# A helical minibinder against a ketosteroid isomerase-like protein

The starting design was an 83-residue minibinder that sat with its first and fourth helices against a ketosteroid isomerase-like protein from Actinomycetota. The structures and binding effects described here, however plausible, were computed rather than measured.

Target sequence: MNPDRPALAPAVTTYFALMEGPDKLRVIDVFTPDAVVVDDGRTYRGRDAVRTWLTGAASEFTTTSTRLSAEQAGTTATVVVLLEGDFPGGRVELTHTFELGPDGLVRALSISA

Starting binder: SRERLLRIYREGKEWVQALARKHGPGAFLGRSVEQIGALSPEAFLEFLEEAIALGRREGTLSSISIAILESIASRLRRALAEQ

Folding the sequences together gives this model.
Amino acid sequence: MNPDRPALAPAVTTYFALMEGPDKLRVIDVFTPDAVVVDDGRTYRGRDAVRTWLTGAASEFTTTSTRLSAEQAGTTATVVVLLEGDFPGGRVELTHTFELGPDGLVRALSISA
Amino acid sequence: SRERLLRIYREGKEWVQALARKHGPGAFLGRSVEQIGALSPEAFLEFLEEAIALGRREGTLSSISIAILESIASRLRRALAEQ
């Protein structure tokens, strides 16, 4: 690890590791039961809705990801991710903002283009 | 080049038609897949810009879909400006 780069909370690291794999439903375990996901203009509140998001919008395209930047400030982690896939241009960037609860799990995630 | 413009336009249009098929006309200003297919390059760019704005305002599209639409619009805009 480069010492000039802040360490990300384990839940955030696990989120990205699992999102890259074939079993995205395992990602639900990094979220609190009352977590909120905001996917641009769409809001998914609570475990059932987040599960719907994971199997729907979050799985809409097959992509690989590369972390372009990461910042952890207290309980907030901001991660910019490059997504590559079989779509025009082949590359897009998405900003992820994670809010962590006292148990170290993700209570809120906002994703924007 | 005209050749690059048409390639970007065709590729983008086909992708957007596939996305419109999936999400229905409500996400795309009420246009059918066929109506999207009929747009000229300039009209298609205007349509993309409006569809992106709708998606952000109404929550009709995922963040990755909006990002892809923005990428298509950006590439098309640049190609049109080079004409």
């Amino acid at each position: 690890m480069n010492p000039d780069r802040p360490a990300l909370a384990p839940a955030v690291t696990t989120y990205f590791a699992l999102m890259e794999g074939p079993d995205k439903l395992r990602v639900i375990d990094v979220f609190t039961p009352d977590a909120v996901v905001v996917d641009d203009g769409r809001t998914y509140r609570g475990r059932d809705a987040v599960r719907t998001w994971l199997t729907g919008a979050a799985s809409e395209f097959t992509t690989t990801s590369t972390r372009l930047s990461a910042e952890q400030a207290g309980t907030t982690a901001t991660v910019v991710v490059l997504l590559e896939g079989d779509f025009p241009g082949g590359r897009v960037e998405l900003t992820h903002t994670f809010e962590l609860g006292p148990d170290g799990l993700v209570r809120a995630l906002s994703i924007s283009a | 080049s005209r050749e690059r413009l048409l390639r970007i336009y065709r590729e983008g249009k086909e992708w957007v038609q596939a996305l419109a098929r999936k999400h229905g006309p409500g996400a795309f200003l009420g246009r059918s897949v066929e109506q999207i297919g009929a747009l000229s390059p300039e009209a298609f760019l205007e349509f993309l810009e409006e569809a992106i704005a709708l998606g952000r305002r109404e929550g009709t599209l995922s963040s990755i879909s909006i990002a892809i639409l923005e990428s298509i619009a950006s590439r098309l805009r640049r190609a049109l400006a080079e004409q």

The binder's Trp15, Ile64, Ile68 and Ile72 covered a hydrophobic patch formed by the target's Phe61, Leu83, Phe87 and Pro88. Nearby, binder residues Lys22, His23, Ser62 and Ser65 made polar contacts with target Glu60. At the start of helix 4, binder Ser63 hydrogen-bonded to target Asp39, while the backbone of the preceding loop held target Arg42.

## 1. Tyrosine in place of Thr60

Tyrosine in place of the binder's Thr60 was predicted to be harmless but brought no gain, so the starting design remained the parent. This loop position lost its backbone hydrogen bond to target Arg42, and tyrosine found no lasting partner, suggesting that the bond was dispensable.

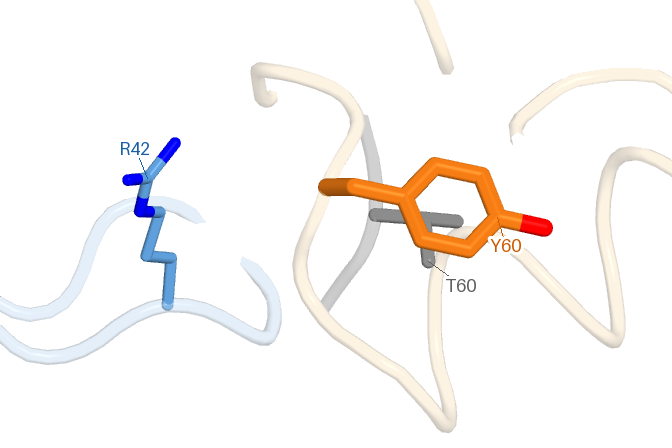
Tyrosine in place of Thr60 near target Arg42, with the old side chain gray, the new one orange and target residues blue. Dashes in these pictures mark polar contacts in a single prediction; some don't hold up in repeat predictions, and the text doesn't count them.

## 2. Aspartate in place of Gly59

The calculation strongly disfavored aspartate in place of Gly59, and the mutation was dropped. The loop glycine had hydrogen-bonded through its backbone to target Arg42; the mutant could not be placed reliably on the target. The turn may need glycine's conformational freedom, or the new charge may have been repelled by target Asp39 and Asp40.

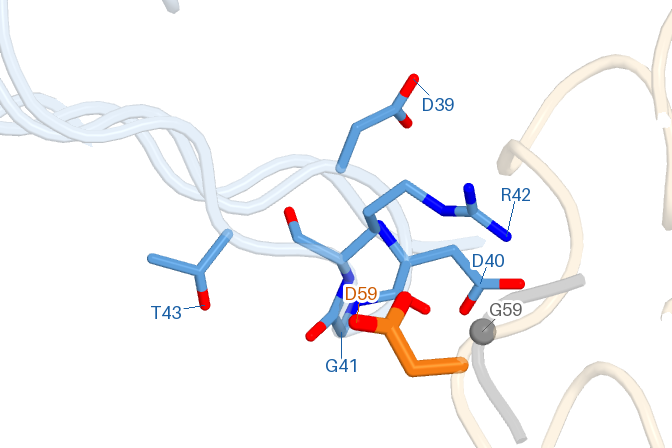
Aspartate in place of Gly59, with target Asp39 through Thr43.

## 3. Lysine in place of His23

Lysine in place of His23, on helix 1, was favored by the calculation, and this design became the parent. A hydrogen bond to target Glu60 gave way to a salt bridge, while binder Lys22 lost its own bridge to that residue. Lysine's flexible, positive side chain suits a carboxylate, but since the bridge only moved, it does not fully explain the gain.

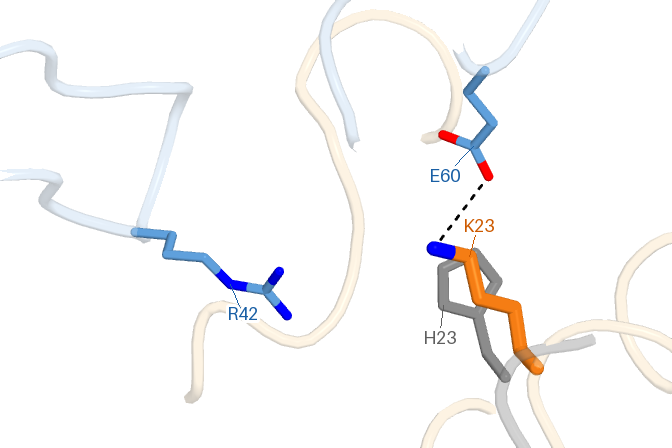
Lysine in place of His23, with target Arg42 and Glu60.

## 4. Alanines in place of Gly55 and Ser63

Alanines in place of Gly55 and Ser63 were together predicted to be helpful, and both were carried forward. Position 63 gave up its side-chain hydrogen bond to target Asp39 and nestled against that residue instead, keeping its backbone bond and its contacts with target Asp40 and Ile111. Position 55, in helix 3, had no persistent target contact before or after. Alanine may have stabilized either helix, but neither mutation was tested alone.

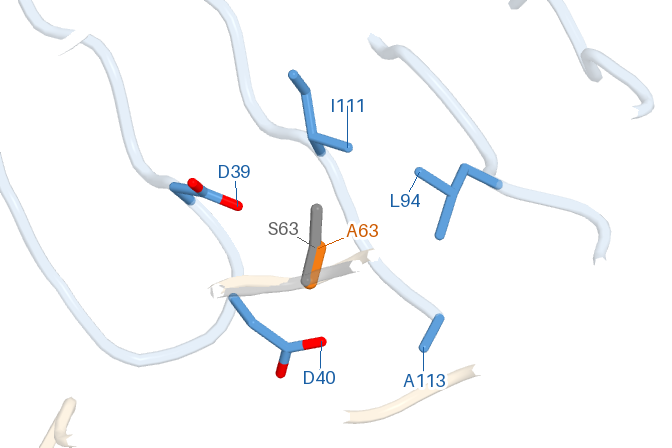
Alanine in place of Ser63, with target Asp39, Asp40 and Ile111.

## 5. Glutamate in place of Lys23

Glutamate in place of Lys23 was neither favored nor disfavored, and lysine stayed. The reversal put a like charge beside target Glu60, but the glutamate formed a salt bridge with target Arg42, and binder Lys22 paired with Glu60 again. These new pairings probably offset the repulsion.

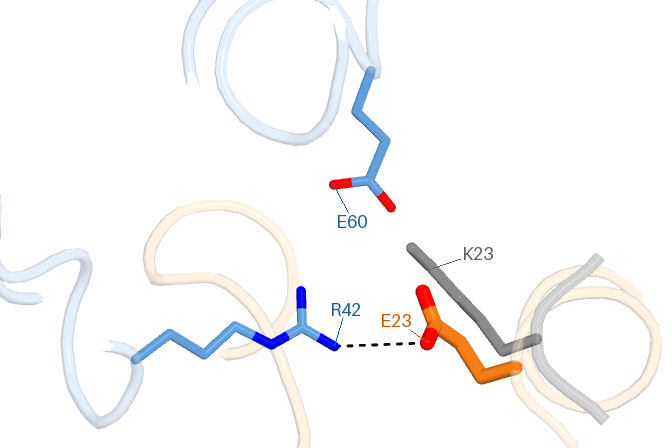
Glutamate in place of Lys23, with target Arg42 and Glu60.

## 6. Phenylalanine in place of Trp15

Phenylalanine in place of Trp15 was predicted to be harmless, though it was not adopted. The smaller ring still reached from helix 1 to target Phe61, Phe87 and Pro88, apparently doing tryptophan's job. Contacts from binder Ala63 to target Asp40 and binder Arg75 to target Gly89 lapsed without evident cost.

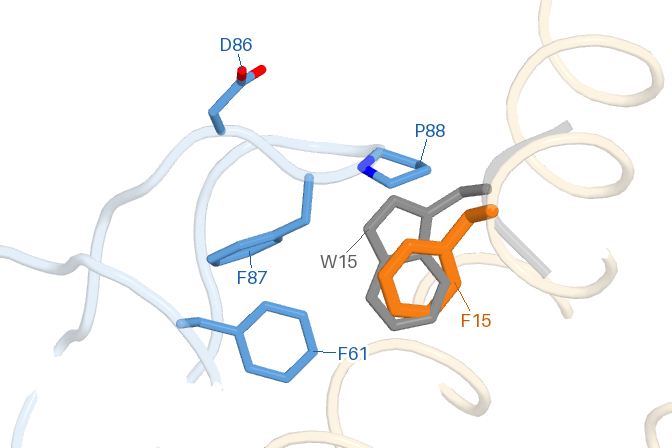
Phenylalanine in place of Trp15, with target Phe61, Phe87 and Pro88.

## 7. Isoleucines in place of Ala67 and Arg75

Isoleucines in place of Ala67 and Arg75, both on helix 4, were predicted to be very harmful and were discarded. Position 67 added target Leu94 and Ala113 to its contact with Val92, and position 75 shifted from target Gly89 to Pro88. Other contacts formed too, but binder Trp15 lost target Phe61 and Pro88, and binder Ile66 lost target Ala113. Extra bulk at 67 may have levered the binder off the aromatic patch, although either mutation could have been responsible.

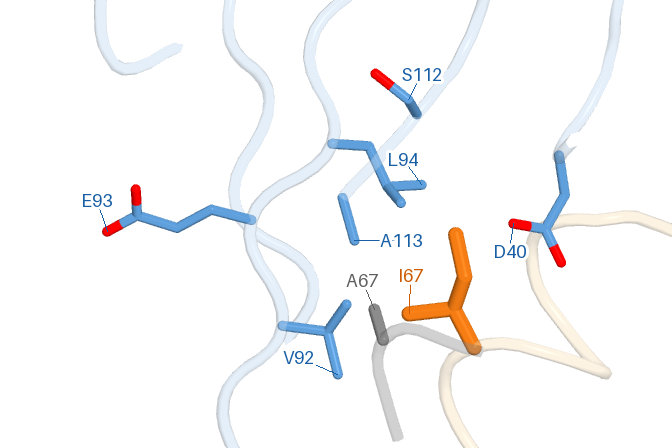
Isoleucine in place of Ala67, with target Val92, Leu94 and Ala113.

## 8. Valine in place of Ile66

The calculation was indifferent to valine in place of Ile66, so the parent stood. Shorter by one carbon, valine only grazed target Asp40 and Ala113, where isoleucine had rested. Binder Arg56 also lost its salt bridge to target Asp40, and binder Arg75 left target Gly89. This edge of the interface appeared forgiving.

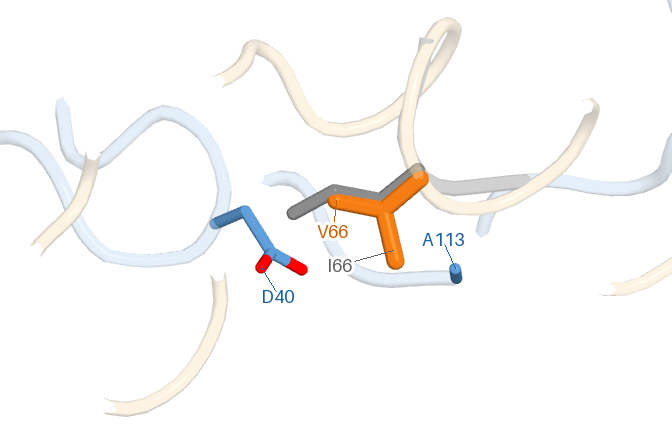
Valine in place of Ile66, with target Asp40 and Ala113.

## 9. Phenylalanine in place of Lys23, threonine in place of Ile68

The design with phenylalanine in place of Lys23 and threonine in place of Ile68 was strongly disfavored and set aside. No dependable arrangement of the complex emerged. One mutation removed the charge that paired with target Glu60, and the other put a small polar group where isoleucine had met target Phe87. Either loss could have mattered.

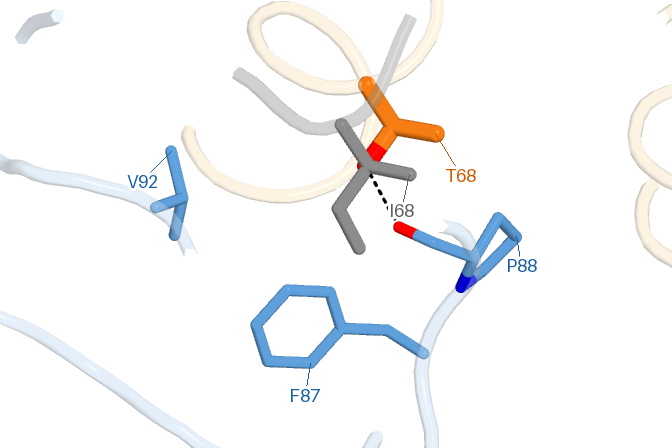
Threonine in place of Ile68, with target Phe87, Pro88 and Val92.

## 10. Leucine in place of Trp15, tyrosine in place of Leu19

Leucine in place of Trp15, with tyrosine in place of Leu19, was predicted to be very harmful, and neither was kept. Leu15 retained target Pro88 but lost Phe61 and Phe87, while Tyr19 merely brushed target Glu60. Binder Ser62, Ile66 and Ile72 also lost contacts. The result fit a need for an aromatic ring at 15, though tyrosine's bulk may have contributed.

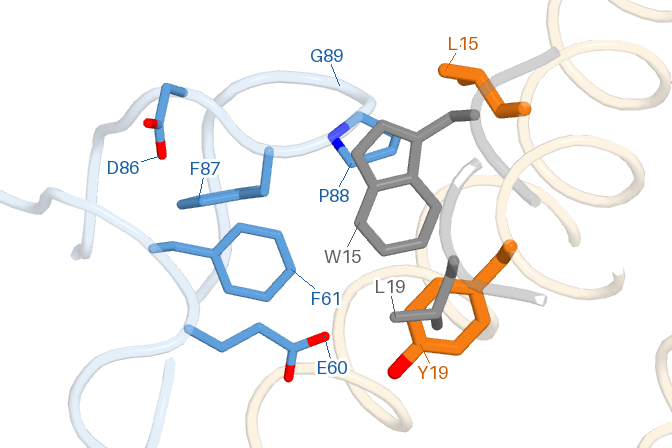
Leucine in place of Trp15 and tyrosine in place of Leu19, with target Glu60, Phe61, Phe87 and Pro88.

## 11. Histidine in place of Trp15, tyrosine in place of Ile68

The calculation heavily disfavored histidine in place of Trp15 combined with tyrosine in place of Ile68, leaving the parent unchanged. Both original residues had leaned on target Phe87, and without them the binder's placement became uncertain. More polar rings may have suited the hydrophobic patch poorly, or tyrosine may have crowded it.

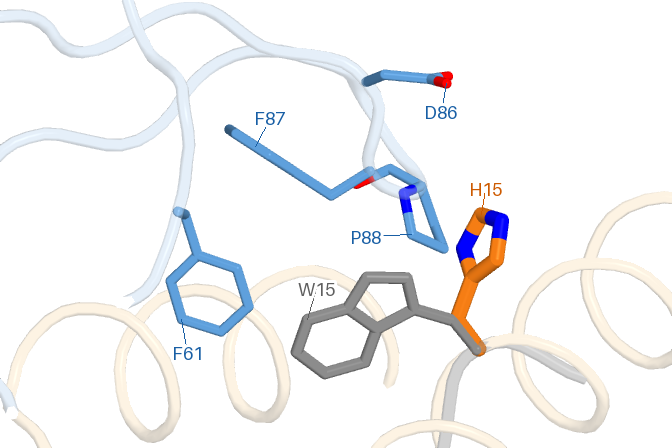
Histidine in place of Trp15, laid onto the parent's pose, with target Phe61, Phe87 and Pro88.

## 12. Glutamine in place of Leu19

Glutamine in place of Leu19 was predicted to be helpful and gave the new parent. Leucine had only skimmed target Glu60 and Phe61 from helix 1, whereas glutamine lay against Phe61. Binder Arg75 also traded its contact with target Gly89 for a hydrogen bond to the backbone of target Pro88. A slender chain with a polar tip plausibly suited this boundary between a ring and a charge.

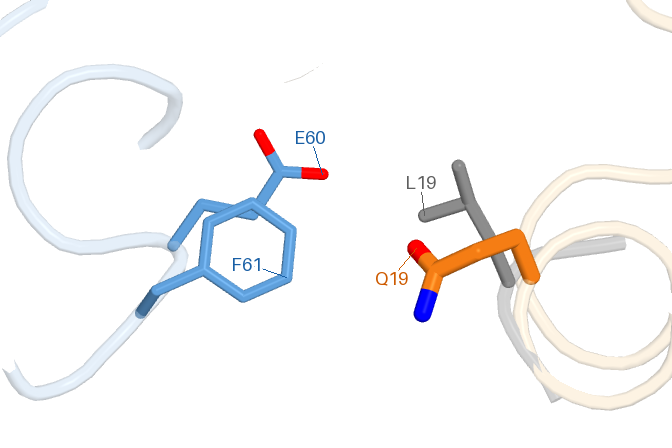
Glutamine in place of Leu19, with target Glu60 and Phe61.

## 13. Aspartate in place of Glu11

Aspartate in place of Glu11 was neutral in the calculation and was not retained. Both acids made only glancing contact with target Pro88, so shortening this helix 1 side chain changed little at the interface.

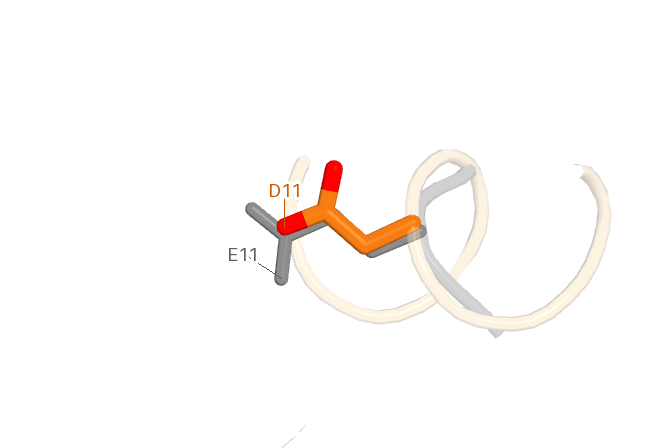
Aspartate in place of Glu11, with no target residue near enough to draw.

## 14. Isoleucine in place of Gln19

Isoleucine in place of Gln19 was strongly disfavored, so glutamine remained. Isoleucine hardly reached target Phe61, and the hydrogen bonds from binder Thr60 to target Arg42 and binder Arg75 to target Pro88 disappeared. Shape seemed to count for more than hydrophobicity here, with branching next to the backbone perhaps preventing a close fit.

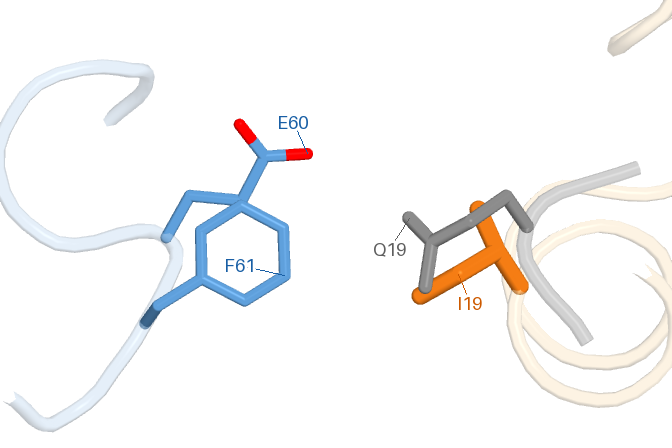
Isoleucine in place of Gln19, with target Glu60 and Phe61.

## 15. Phenylalanine in place of Trp15, methionine in place of Glu70

Phenylalanine in place of Trp15 and methionine in place of Glu70 were jointly predicted to be harmless, without displacing the parent. Phenylalanine again covered target Phe61, Phe87 and Pro88, and position 70 on helix 4 stayed at the fringe of target Ala113. Binder Gln19 lost its packing against target Phe61, so that contact alone may not explain glutamine's advantage.

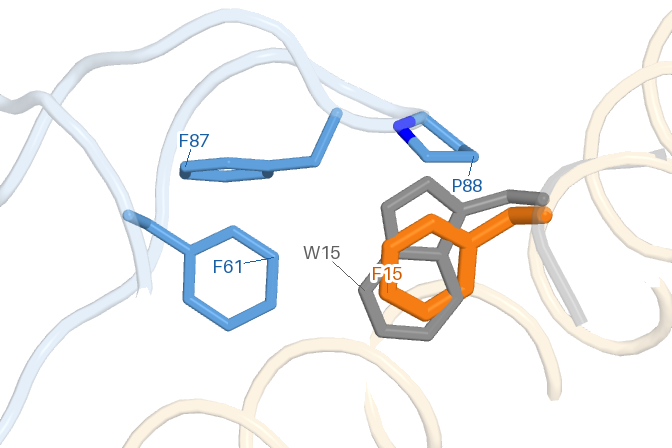
Phenylalanine in place of Trp15, with target Phe61, Phe87 and Pro88.

## 16. Glutamate in place of Arg56

The calculation showed no preference for or against glutamate in place of Arg56, and arginine stayed. In this parent the helix 3 arginine only grazed target Asp40 and Ala113, leaving no salt bridge to break. Glutamate scarcely met Asp40 either, and binder Ala63 lost its contact with that target residue without apparent penalty.

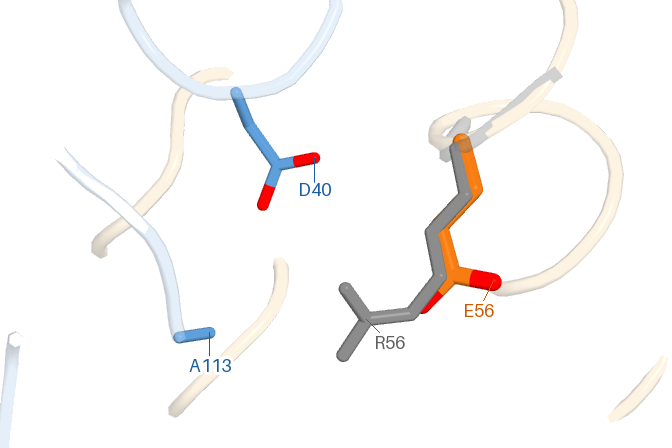
Glutamate in place of Arg56, with target Asp40 and Ala113.

## 17. Isoleucine in place of Ser65

Isoleucine in place of Ser65 was predicted to be harmless but was not carried forward. This helix 4 position exchanged a hydrogen bond to target Glu60 for packing against target Phe61. The new hydrophobic contact may have balanced the losses, which included the hydrogen bonds of binder Thr60 and Ser62 and binder Ile68's contact with Phe61.

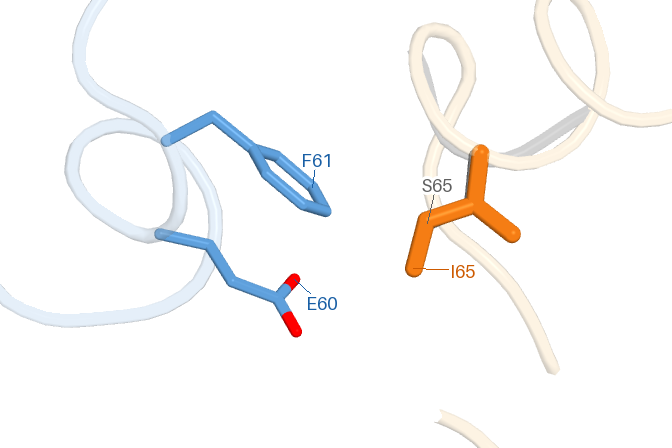
Isoleucine in place of Ser65, with target Glu60 and Phe61.

## 18. Proline in place of Glu11

Proline in place of Glu11 was neither favored nor disfavored, and the parent was kept. Like glutamate, it only brushed target Pro88. Proline often disrupts helices, and the contacts do not explain why it was tolerated here.

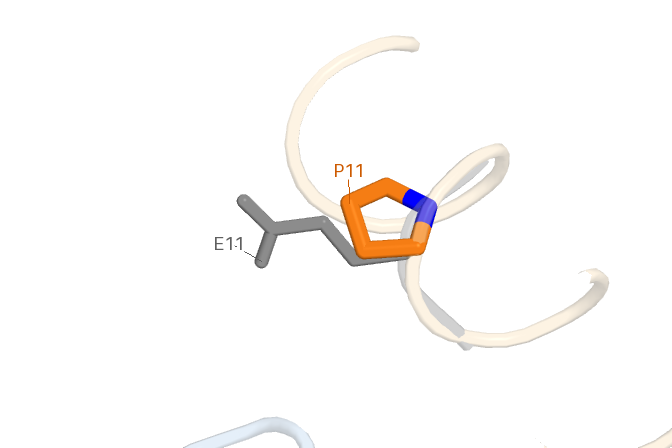
Proline in place of Glu11, with no target residue near enough to draw.

## 19. Phenylalanine in place of Trp15, valine in place of Ser65

With phenylalanine in place of Trp15 and valine in place of Ser65, the predicted effect was neutral, and neither was adopted. Phe15 kept target Phe61 and Pro88 but lost Phe87, while position 65 switched from target Glu60 to Phe61. Binder Ser62 released Glu60 as well, and binder Ala63 left target Asp40. Perhaps in compensation, binder Gln19 turned from Phe61 to hydrogen-bond with target Glu60, and binder Lys22 regained its salt bridge there.

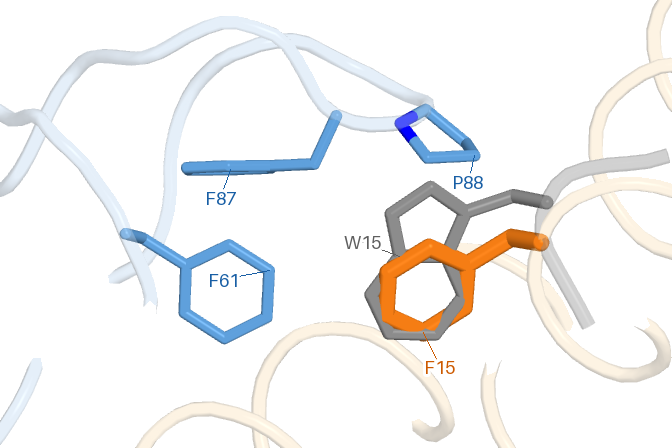
Phenylalanine in place of Trp15, with target Phe61, Phe87 and Pro88.

## What this target wants from a binder

Design 12 was the best overall, and the calculation favored it over the start by a large margin. It carried glutamine in place of Leu19, lysine in place of His23, and alanines in place of Gly55 and Ser63.

Final binder: SRERLLRIYREGKEWVQAQARKKGPGAFLGRSVEQIGALSPEAFLEFLEEAIALARREGTLSAISIAILESIASRLRRALAEQ

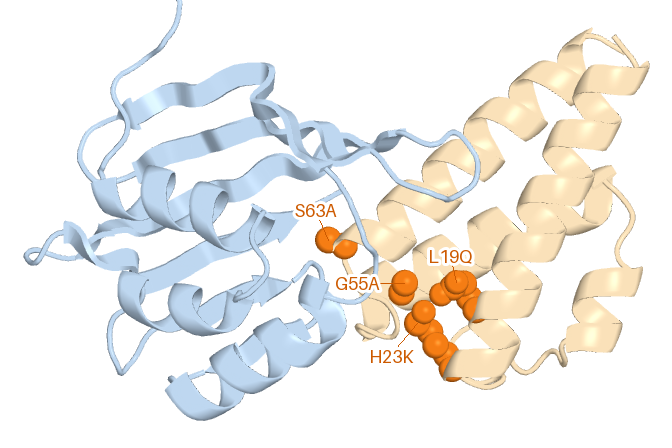
The final complex, with the target pale blue, the binder pale orange and side chains that differ from the start as orange spheres.

The predictions favored hydrophobic cover for the target's Phe61, Phe87 and Pro88, supplied by tryptophan or phenylalanine at binder position 15 alongside isoleucines at 64, 68 and 72. At the border of that patch, binder position 19 did better with glutamine than with leucine, and far better than with isoleucine. The favored designs also kept small residues at binder positions 59 and 67, glycine and alanine respectively, and gained from alanines at 55 and 63 as a pair.

Target Glu60 had polar partners in all the favored designs, but the arrangement was flexible. Binder position 23 did better with lysine than histidine and about equally well with glutamate, while 65 accepted serine or a branched hydrophobic residue. Binder positions 11, 56, 60, 66 and 70 tolerated the mutations tried, without gain.

Besides isoleucine at 19, the predictions argued against aspartate at binder position 59. Less conclusively, because the mutations came in pairs, they also argued against leucine or histidine at 15, hydroxyl-bearing residues at 68 and added bulk at 67.